# A nanobody against the omega subunit of bacterial RNA polymerase

An asparagine on an exposed loop marks this site on the bacterial DNA-directed RNA polymerase subunit omega. Around it lie glutamates, small hydrophobic patches and neighboring helices. The binder is a 124-residue nanobody (VHH). All structures and binding outcomes here are computed, not measured.

Target sequence: MVCLDEVTPVIKPTLEELLDQVENKYALVIATAKRARQVKDGSLPMVDIDSANPVTVALEEIATGKIRVEE

Starting nanobody: QVQLVESGGGLVQPGGSLRLSCAASGFTVSDYLMGWFRQDPGKEREFVAALLPGGSLTAYADSVKGRFTISRDNAKNTLYLQMNNPKPEDTAVYYCARGDYGFGPKDEYEYDYWGQGTQVTVSS

Predicted starting complex, target first:
Amino acid sequence: MVCLDEVTPVIKPTLEELLDQVENKYALVIATAKRARQVKDGSLPMVDIDSANPVTVALEEIATGKIRVEE
Amino acid sequence: QVQLVESGGGLVQPGGSLRLSCAASGFTVSDYLMGWFRQDPGKEREFVAALLPGGSLTAYADSVKGRFTISRDNAKNTLYLQMNNPKPEDTAVYYCARGDYGFGPKDEYEYDYWGQGTQVTVSS
């Protein structure tokens, strides 16, 4: 259980926002889509966020390093 | 105890190459957002490159794309910045940094731990 920081707002990443910042855009899109499908099909999220959206879950997993994205 | 120790700085001629190292202790580099920033005296700190947690996703400042390469060696728990074809404007103190969250890799405020810096001087 991760305690919430009293000073940190919850800002959920969007695919478009992350795509603007990274070089490996194709790898990011594929990894996000692949992981989002797994979550939609019943795989347990590896992050604890207040969202059922599989794409949002996948992006949070990528941003926190729970999903390895390789080229 | 989290520590970041940069090394490899020095004098380099334009068109040469230099590799900076950042030895990390107290954490596993592949689990975190890792970045390189640089700063001239009296100027704002400038983003150079970042490697997102867990894989090979990278970000680069436009000014270094195609010339600099960020990488890591997980066995040595060390982050690298390969500086090819450096220019006089690349002269700066280079800092290694760690952040917890890979969203916003170009934002210096995403990084909570910083090394002491290593000077790179590109002769004119």
């Amino acid at each position: 259980m991760v305690c919430l920081d009293e000073v940190t707002p919850v800002i959920k990443p969007t695919l478009e926002e992350l795509l603007d910042q990274v070089e490996n855009k194709y790898a990011l899109v594929i990894a996000t889509a692949k992981r989002a499908r797994q979550v939609k099909d019943g795989s347990l999220p590896m992050v604890d966020i207040d969202s059922a959206n599989p794409v949002t879950v996948a992006l949070e997993e990528i941003a926190t390093g729970k999903i390895r994205v390789e080229e | 105890q989290v520590q970041l120790v940069e090394s490899g700085g020095g004098l380099v001629q334009p068109g040469g190459s230099l590799r900076l190292s950042c030895a990390a202790s107290g954490f596993t580099v592949s689990d975190y957002l890792m970045g390189w920033f640089r700063q001239d005296p009296g100027k704002e700190r400038e983003f150079v490159a970042a490697l997102l947690p867990g894989g090979s996703l990278t970000a680069y400042a436009d000014s270094v794309k195609g010339r600099f390469t960020i990488s890591r060696d997980n066995a040595k728990n060390t982050l690298y910045l390969q500086m090819n074809n450096p220019k006089p404007e690349d002269t700066a103190v280079y800092y290694c940094a760690r952040g917890d969250y890979g969203f916003g890799p170009k934002d210096e405020y995403e990084y909570d731990y910083w090394g002491q810096g290593t000077q790179v001087t590109v002769s004119s």

Numbering is sequential along each chain and follows no antibody scheme. The asparagine is target N24, which meets S56, L57 and T58 in the binder's CDR2. Binder Y60 and K65, in the framework, meet target E23, while CDR3 reaches from target P13, E17 and Q21 across to E60, A63 and T64.

Substitutions always refer to the binder. Each variant is built on and compared with the parent, the best design up to that point.

## 1. L52Y/L57F/G102W

When L52Y/L57F/G102W is applied, predicted binding weakens sharply. In the parent, L52 rests on target V22, L57 on target N24, L28 and V69, and G102 forms a backbone hydrogen bond with target A63. The variant has no reliable pose. Aromatic rings may be too bulky here, though the three cannot be judged separately.

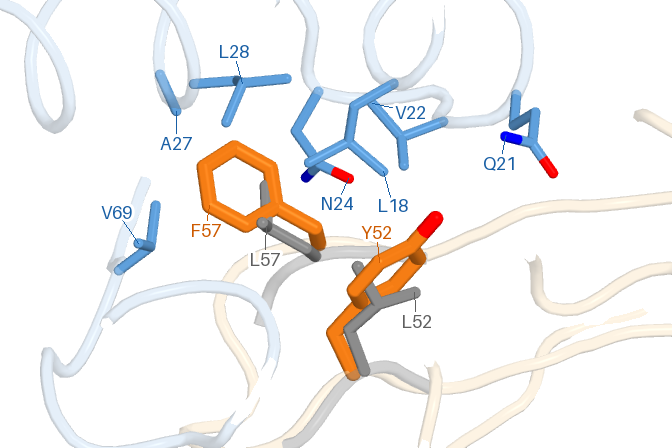
L57F and L52Y, overlaid on the parent's pose near target V22, N24, L28 and V69, with old side chains gray, new ones orange and target residues blue. Each close-up shows one of several predicted models, with close polar atoms joined by dashes; the text goes by what most predictions agree on, which may be fewer bonds.

## 2. Y101R/F103I

Y101R/F103I is predicted to leave the binder on par with the parent. In CDR3, Y101 hydrogen-bonds to target E60 and lies against A63 and T64. Arginine instead forms a salt bridge with E60 and reaches the target's I11 backbone, keeping T64. I103 retains target P13 but trades E17 for A63. Gains and losses may cancel, and the parent stays.

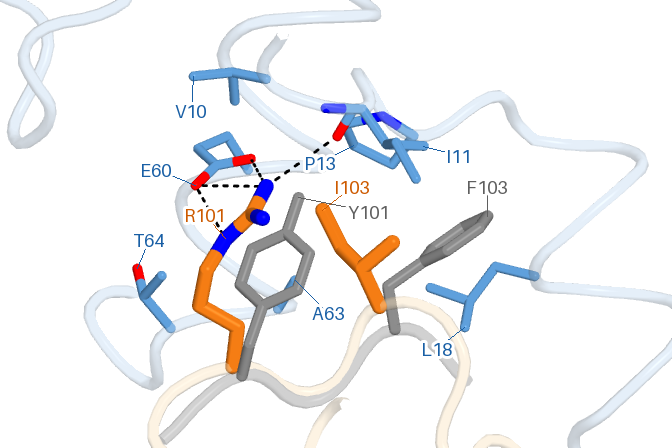
Y101R and F103I with target I11, P13, E60, A63 and T64.

## 3. S56G/K106R

When you put S56G/K106R into the binder, predicted affinity falls. S56 hydrogen-bonds to target N24, V69 and E71, and K106 leans on target Q21. Glycine removes a hydroxyl and arginine brings a broader charged tip, but with no dependable pose the loss cannot be assigned to either.

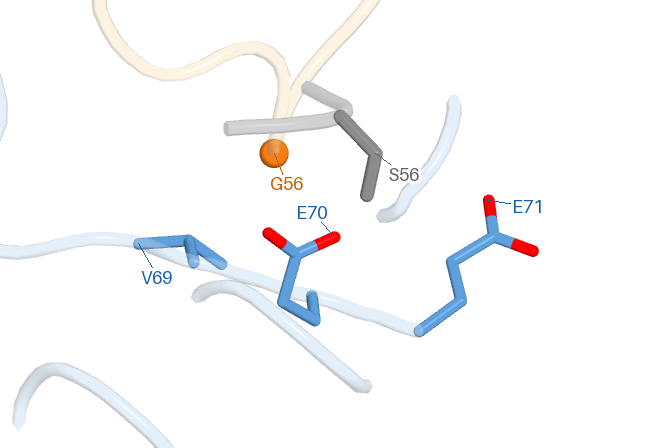
S56G, overlaid on the parent's pose beside target V69, E70 and E71.

## 4. Y101R/G104R/E110Y

With Y101R/G104R/E110Y, the variant is expected to outperform the parent as a binder. R101 again pairs with target E60 and bonds to the I11 backbone. G104 only grazed target Q21, whereas R104 lies against target I11 and forms a salt bridge with E17. Y110 brushes I11, where the glutamate had no steady contact.

Adding positive charge to CDR3 and removing an acid plausibly suits these target glutamates. All three substitutions carry forward in the new parent.

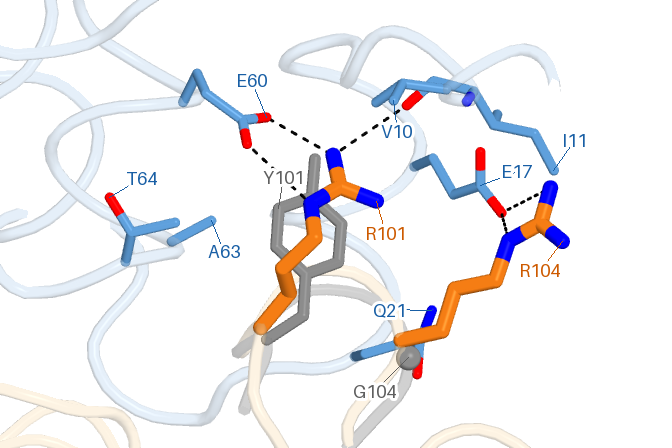
Y101R and G104R with target I11, E17, Q21, E60 and T64.

## 5. G102M/F103I/P105T

Upon G102M/F103I/P105T, the complex is predicted to form much less readily. The parent holds target A63 through the G102 backbone, covers target I11, K12, P13 and E17 with F103, and sets P105 on target Q21. No trustworthy pose emerges. Since F103I was tolerated in variant 2, replacing the loop-shaping glycine or proline is the likelier problem.

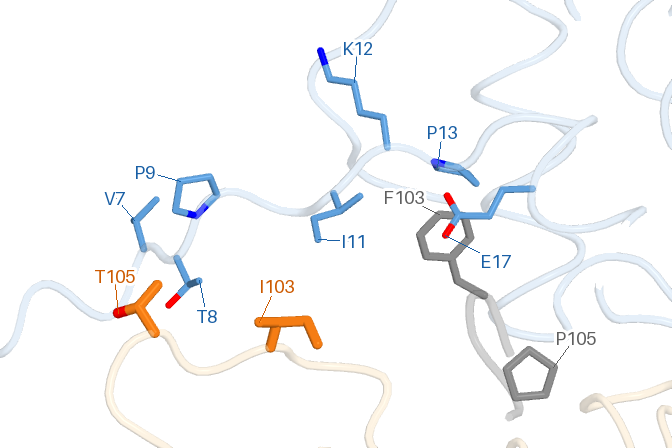
F103I and P105T, overlaid on the parent's pose near target I11, K12, P13 and E17.

## 6. P53N/R104N

P53N/R104N should greatly weaken binding in the model. CDR2's P53 leaves target A63 and T64 and, as asparagine, bonds to the target backbone at I62, I67 and V69. N104 hydrogen-bonds to target Q21 but gives up I11 and the E17 salt bridge. Binder R101 also loses its bond to I11. The new polar contacts apparently cannot replace the packing and charge pairing.

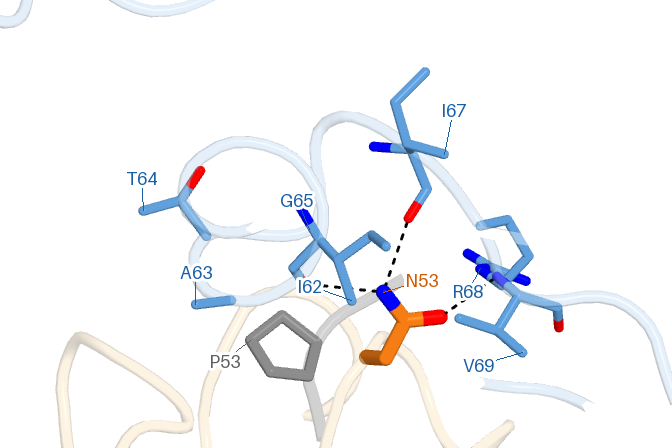
P53N with target I62, A63, T64, I67, R68 and V69.

## 7. S30D/D100V

S30D/D100V makes the binder superior to the parent in predicted affinity. S30, in CDR1, had no steady contact, while D30 forms a salt bridge with target R68. Position 100 only skims target A63 and T64, before and after.

The new charge pair is the most visible explanation, although removing an acid from CDR3 may also help. This variant becomes the parent.

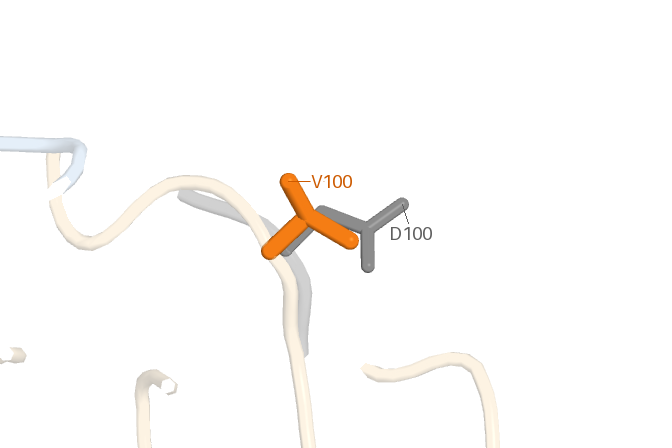
D100V, with no target residue close enough to be drawn.

## 8. T58V/F103L/Y110R

When you introduce T58V/F103L/Y110R, computed affinity drops steeply. Valine keeps T58's backbone bonds to target E23 and N24 but lacks the hydroxyl that also bonds to N24. L103 keeps target I11 and P13 and loses E17, while position 110 still only brushes I11. Binder S56 loses bonds to target V69 and E71. A loosened CDR2 hydrogen-bond network may account for the drop.

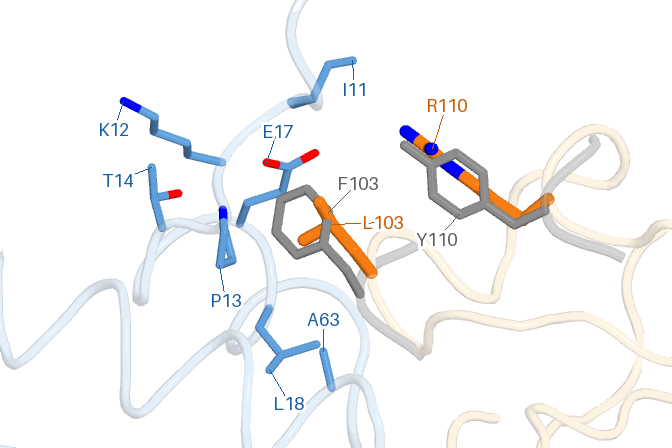
F103L and Y110R with target I11, P13, E17 and A63.

## 9. S56G/F103I

With S56G/F103I, the variant is predicted to bind better than the parent. G56 gives up serine's hydrogen bonds and barely meets target N24, V69 and E71. I103 exchanges target E17 for A63 while keeping I11 and P13, and binder R101 settles against target T64.

Isoleucine may suit this hydrophobic patch now that R104 engages E17, but the contacts do not explain why losing the serine's bonds is tolerated. Both substitutions appeared in earlier variants that brought no gain, so context matters. Both pass into the new parent.

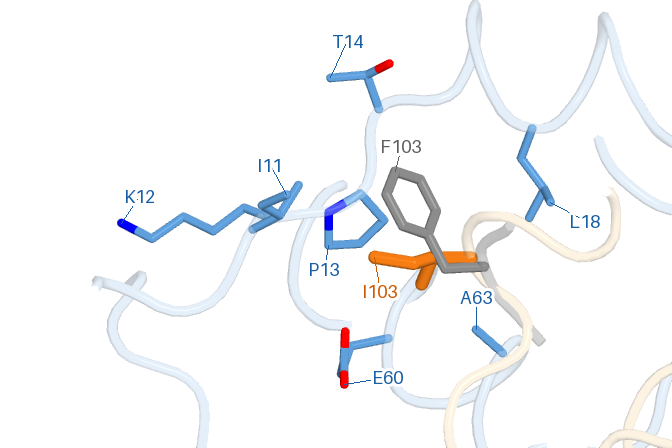
F103I with target I11, P13, L18 and A63.

## 10. R101L/G102S

Upon R101L/G102S, the modelled complex forms far less readily. Leucine keeps target T64 but can make neither the E60 salt bridge nor the bond to I11. S102 preserves the backbone bond with target A63, yet binder L52 and P53 lose their packing. A new salt bridge from binder D31 to target R68 evidently does not compensate.

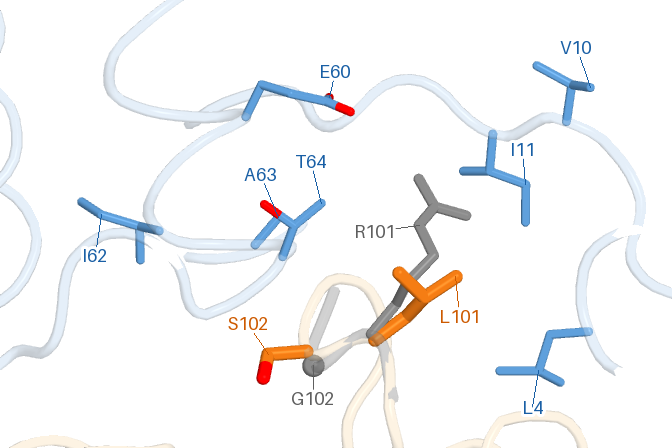
R101L and G102S with target I11, E60, A63 and T64.

## 11. D31P/G55L

When D31P/G55L is applied, predicted binding weakens considerably. Position 31 stays at the margin, near target T64. Leucine, replacing a glycine with no steady contact, presses on target I62, I67 and R68. Meanwhile binder G54 loses its backbone bond to R68, and L57 leaves target V69. The added bulk may displace CDR2, though the proline could contribute.

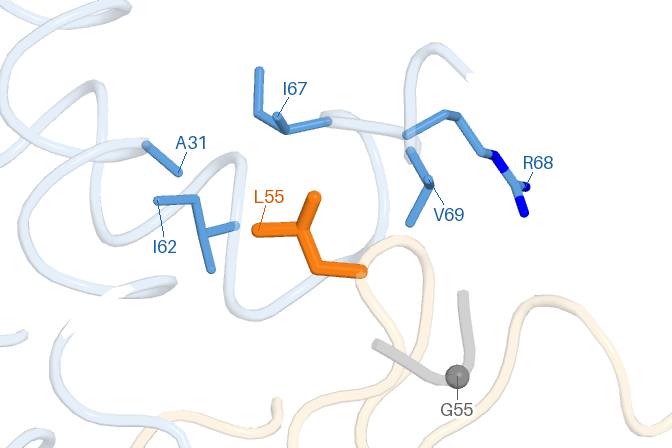
G55L with target I62, I67, R68 and V69, the old binder overlaid on the new pose.

## 12. G56R/A59Q

G56R/A59Q leaves the binder far inferior to the parent in predicted binding. Both small CDR2 residues sit just off the target, G56 by N24, V69 and E71, and A59 by Q21, V22 and E23. Longer side chains may crowd these spots, but the variant has no reliable pose to confirm it.

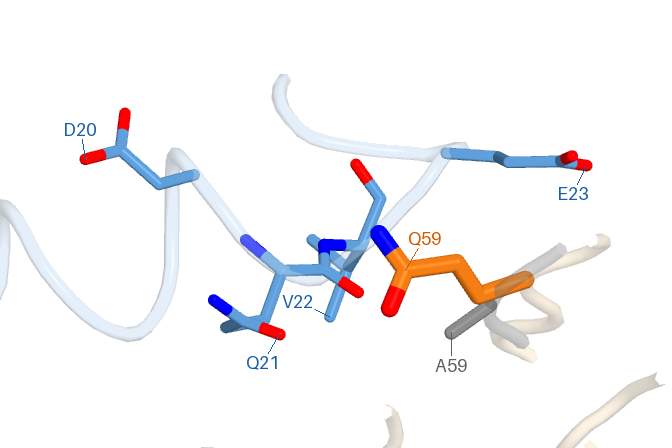
A59Q with target D20, Q21, V22 and E23.

## 13. V100D/R101Y

When you restore two starting residues with V100D/R101Y, predicted affinity falls a long way. Position 100 remains peripheral. Y101 hydrogen-bonds to target E60 and lies on A63 and T64, but the salt bridge and the I11 backbone bond disappear. Binder I103 also loses I11. Making CDR3 more negative near E60 is a plausible cause.

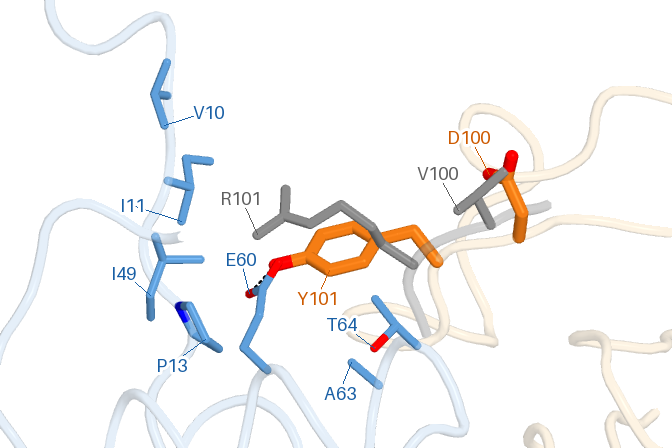
R101Y and V100D with target I11, E60, A63 and T64.

## 14. T58W/G102I

If T58W/G102I goes ahead, the parent is expected to remain much the better binder. W58 keeps the backbone bonds to target E23 and N24 but lacks threonine's side-chain bond. I102 loses hold of target A63. The pose shifts, and binder L52, P53 and L57 all lose packing, suggesting that the bulk cannot be accommodated in place.

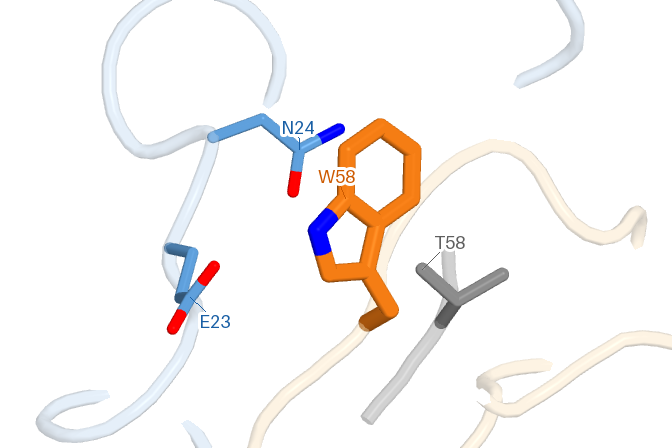
T58W with target E23 and N24.

## 15. G55D/G102L

Upon G55D/G102L, the complex is predicted to form much less readily. G55 has no steady target contact, G102 bonds to the target's A63 backbone, and the variant yields no credible pose. Every replacement of G102 so far accompanies a large loss, always alongside other changes. The close backbone approach may favor glycine.

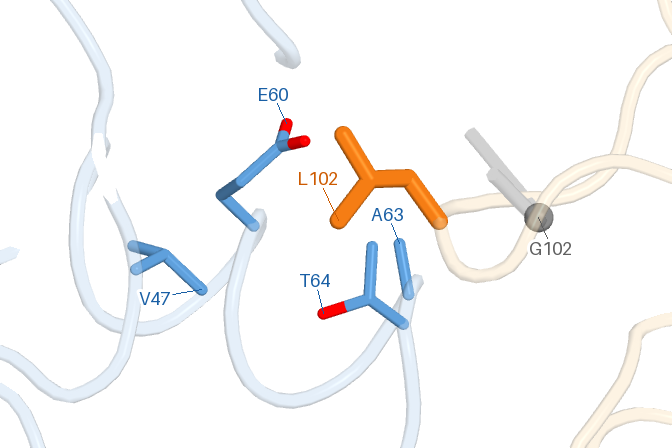
G102L, overlaid on the parent's pose near target V47, E60, A63 and T64.

## 16. D30N/L57V

When D30N/L57V is applied, modelled binding weakens greatly. Neutral N30 only grazes target R68, losing the salt bridge, and binder G54 loses its bond to R68 too. The shorter V57 touches target V22 and V69 but no longer reaches N24 or L28. Both charge and reach probably matter.

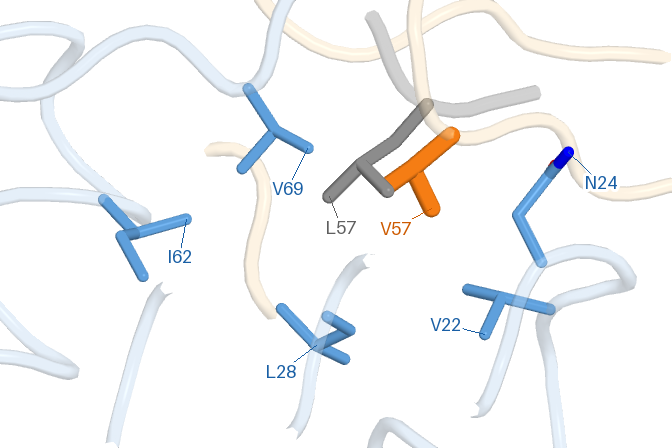
L57V with target V22, N24, L28 and V69.

## 17. D31T/G56Y/Y110S

D31T/G56Y/Y110S makes the binder inferior to the parent in predicted affinity. T31, like the aspartate, barely reaches target T64, and S110 loses tyrosine's light touch on target I11. Y56 spreads over target N24, A27, V69, E70 and E71. A large residue can therefore fit at 56, and the contacts do not clearly explain the loss.

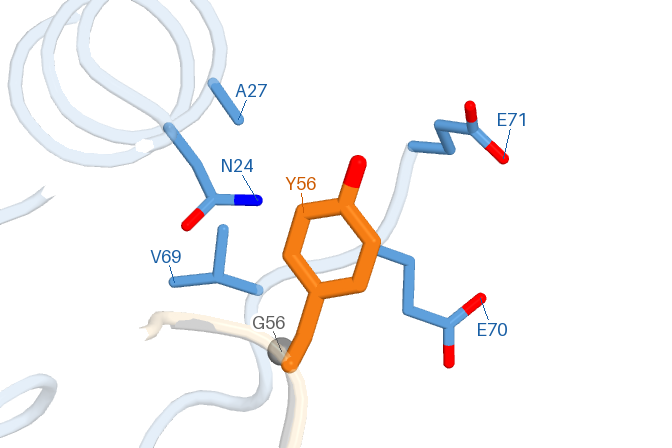
G56Y with target N24, A27, V69, E70 and E71.

## 18. G55Y/G56K

When you put G55Y/G56K into the binder, computed affinity falls heavily. Neither glycine makes much target contact, and the variant has no dependable pose. Their value may lie in letting CDR2 turn tightly beside the target's R68–E71 stretch.

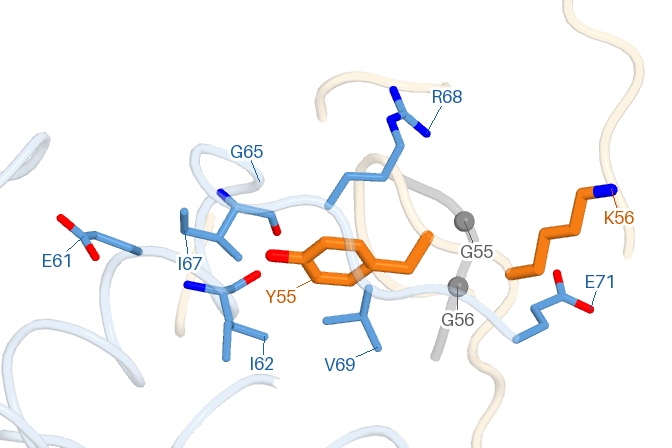
G56K and G55Y, overlaid on the parent's pose near target I62, I67, R68, V69 and E71.

## 19. G56S/R101Y

With G56S/R101Y, the parent is predicted to be the better binder by a wide margin. No reliable pose emerges, although both residues were present at the start. Tyrosine cannot reproduce R101's salt bridge with target E60. As in variants 10 and 13, loss of that arginine is a reasonable suspect.

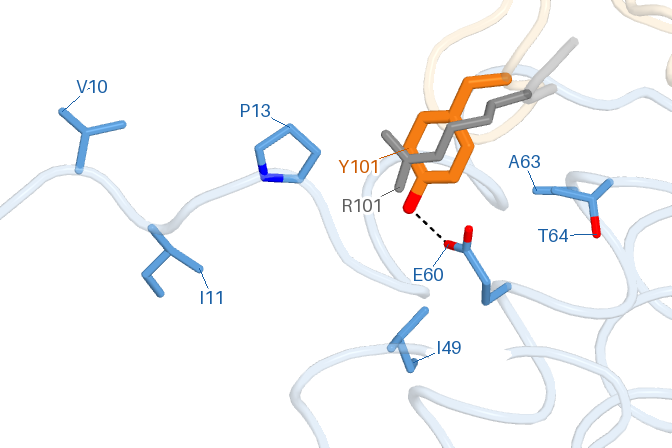
R101Y with target I11, E60, A63 and T64.

## The resulting design

The best design is variant 9, which carries S30D/S56G/D100V/Y101R/F103I/G104R/E110Y. It is predicted to bind far better than the starting nanobody, with a confidently modelled interface.

Final sequence: QVQLVESGGGLVQPGGSLRLSCAASGFTVDDYLMGWFRQDPGKEREFVAALLPGGGLTAYADSVKGRFTISRDNAKNTLYLQMNNPKPEDTAVYYCARGVRGIRPKDEYYYDYWGQGTQVTVSS

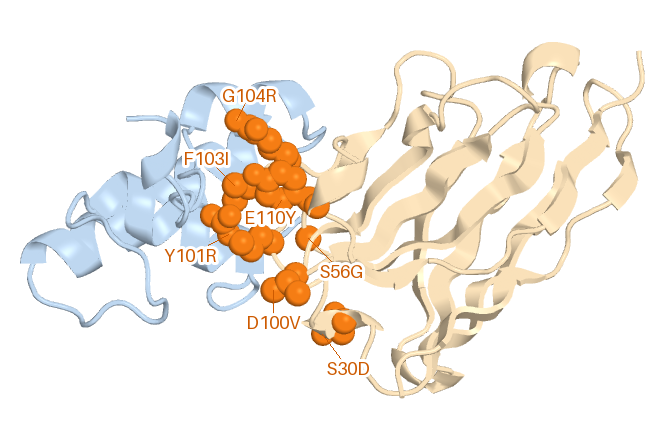
The whole final complex, with the target pale blue, the binder pale orange and side chains that differ from the start as orange spheres.

## What this target wants from a binder

Because substitutions came in groups, individual preferences are inferences. The predictions favor matched charges: binder R101 for target E60, R104 for E17, K65 for E23, and D30 for R68. Between the two arginines, they favor G102 against the target's A63 backbone and a hydrophobic residue at 103, here isoleucine, on target I11, P13 and A63. Binder P105 and K106 cover target Q21.

In CDR2, the predictions favor T58, whose backbone and hydroxyl hold the target's E23–N24 loop. Moderate-sized nonpolar residues supply the packing: L52 on target V22, P53 on A63 and T64, and L57 on L28 and V69. Binder G54 adds a backbone bond to target R68.

The predictions argue against side chains at binder 55 and 102, large residues at 56, removing the hydroxyl at 58, and neutralizing 30, 101 or 104 once their salt bridges are in place. Extra contacts tend not to pay when they come at the expense of this arrangement.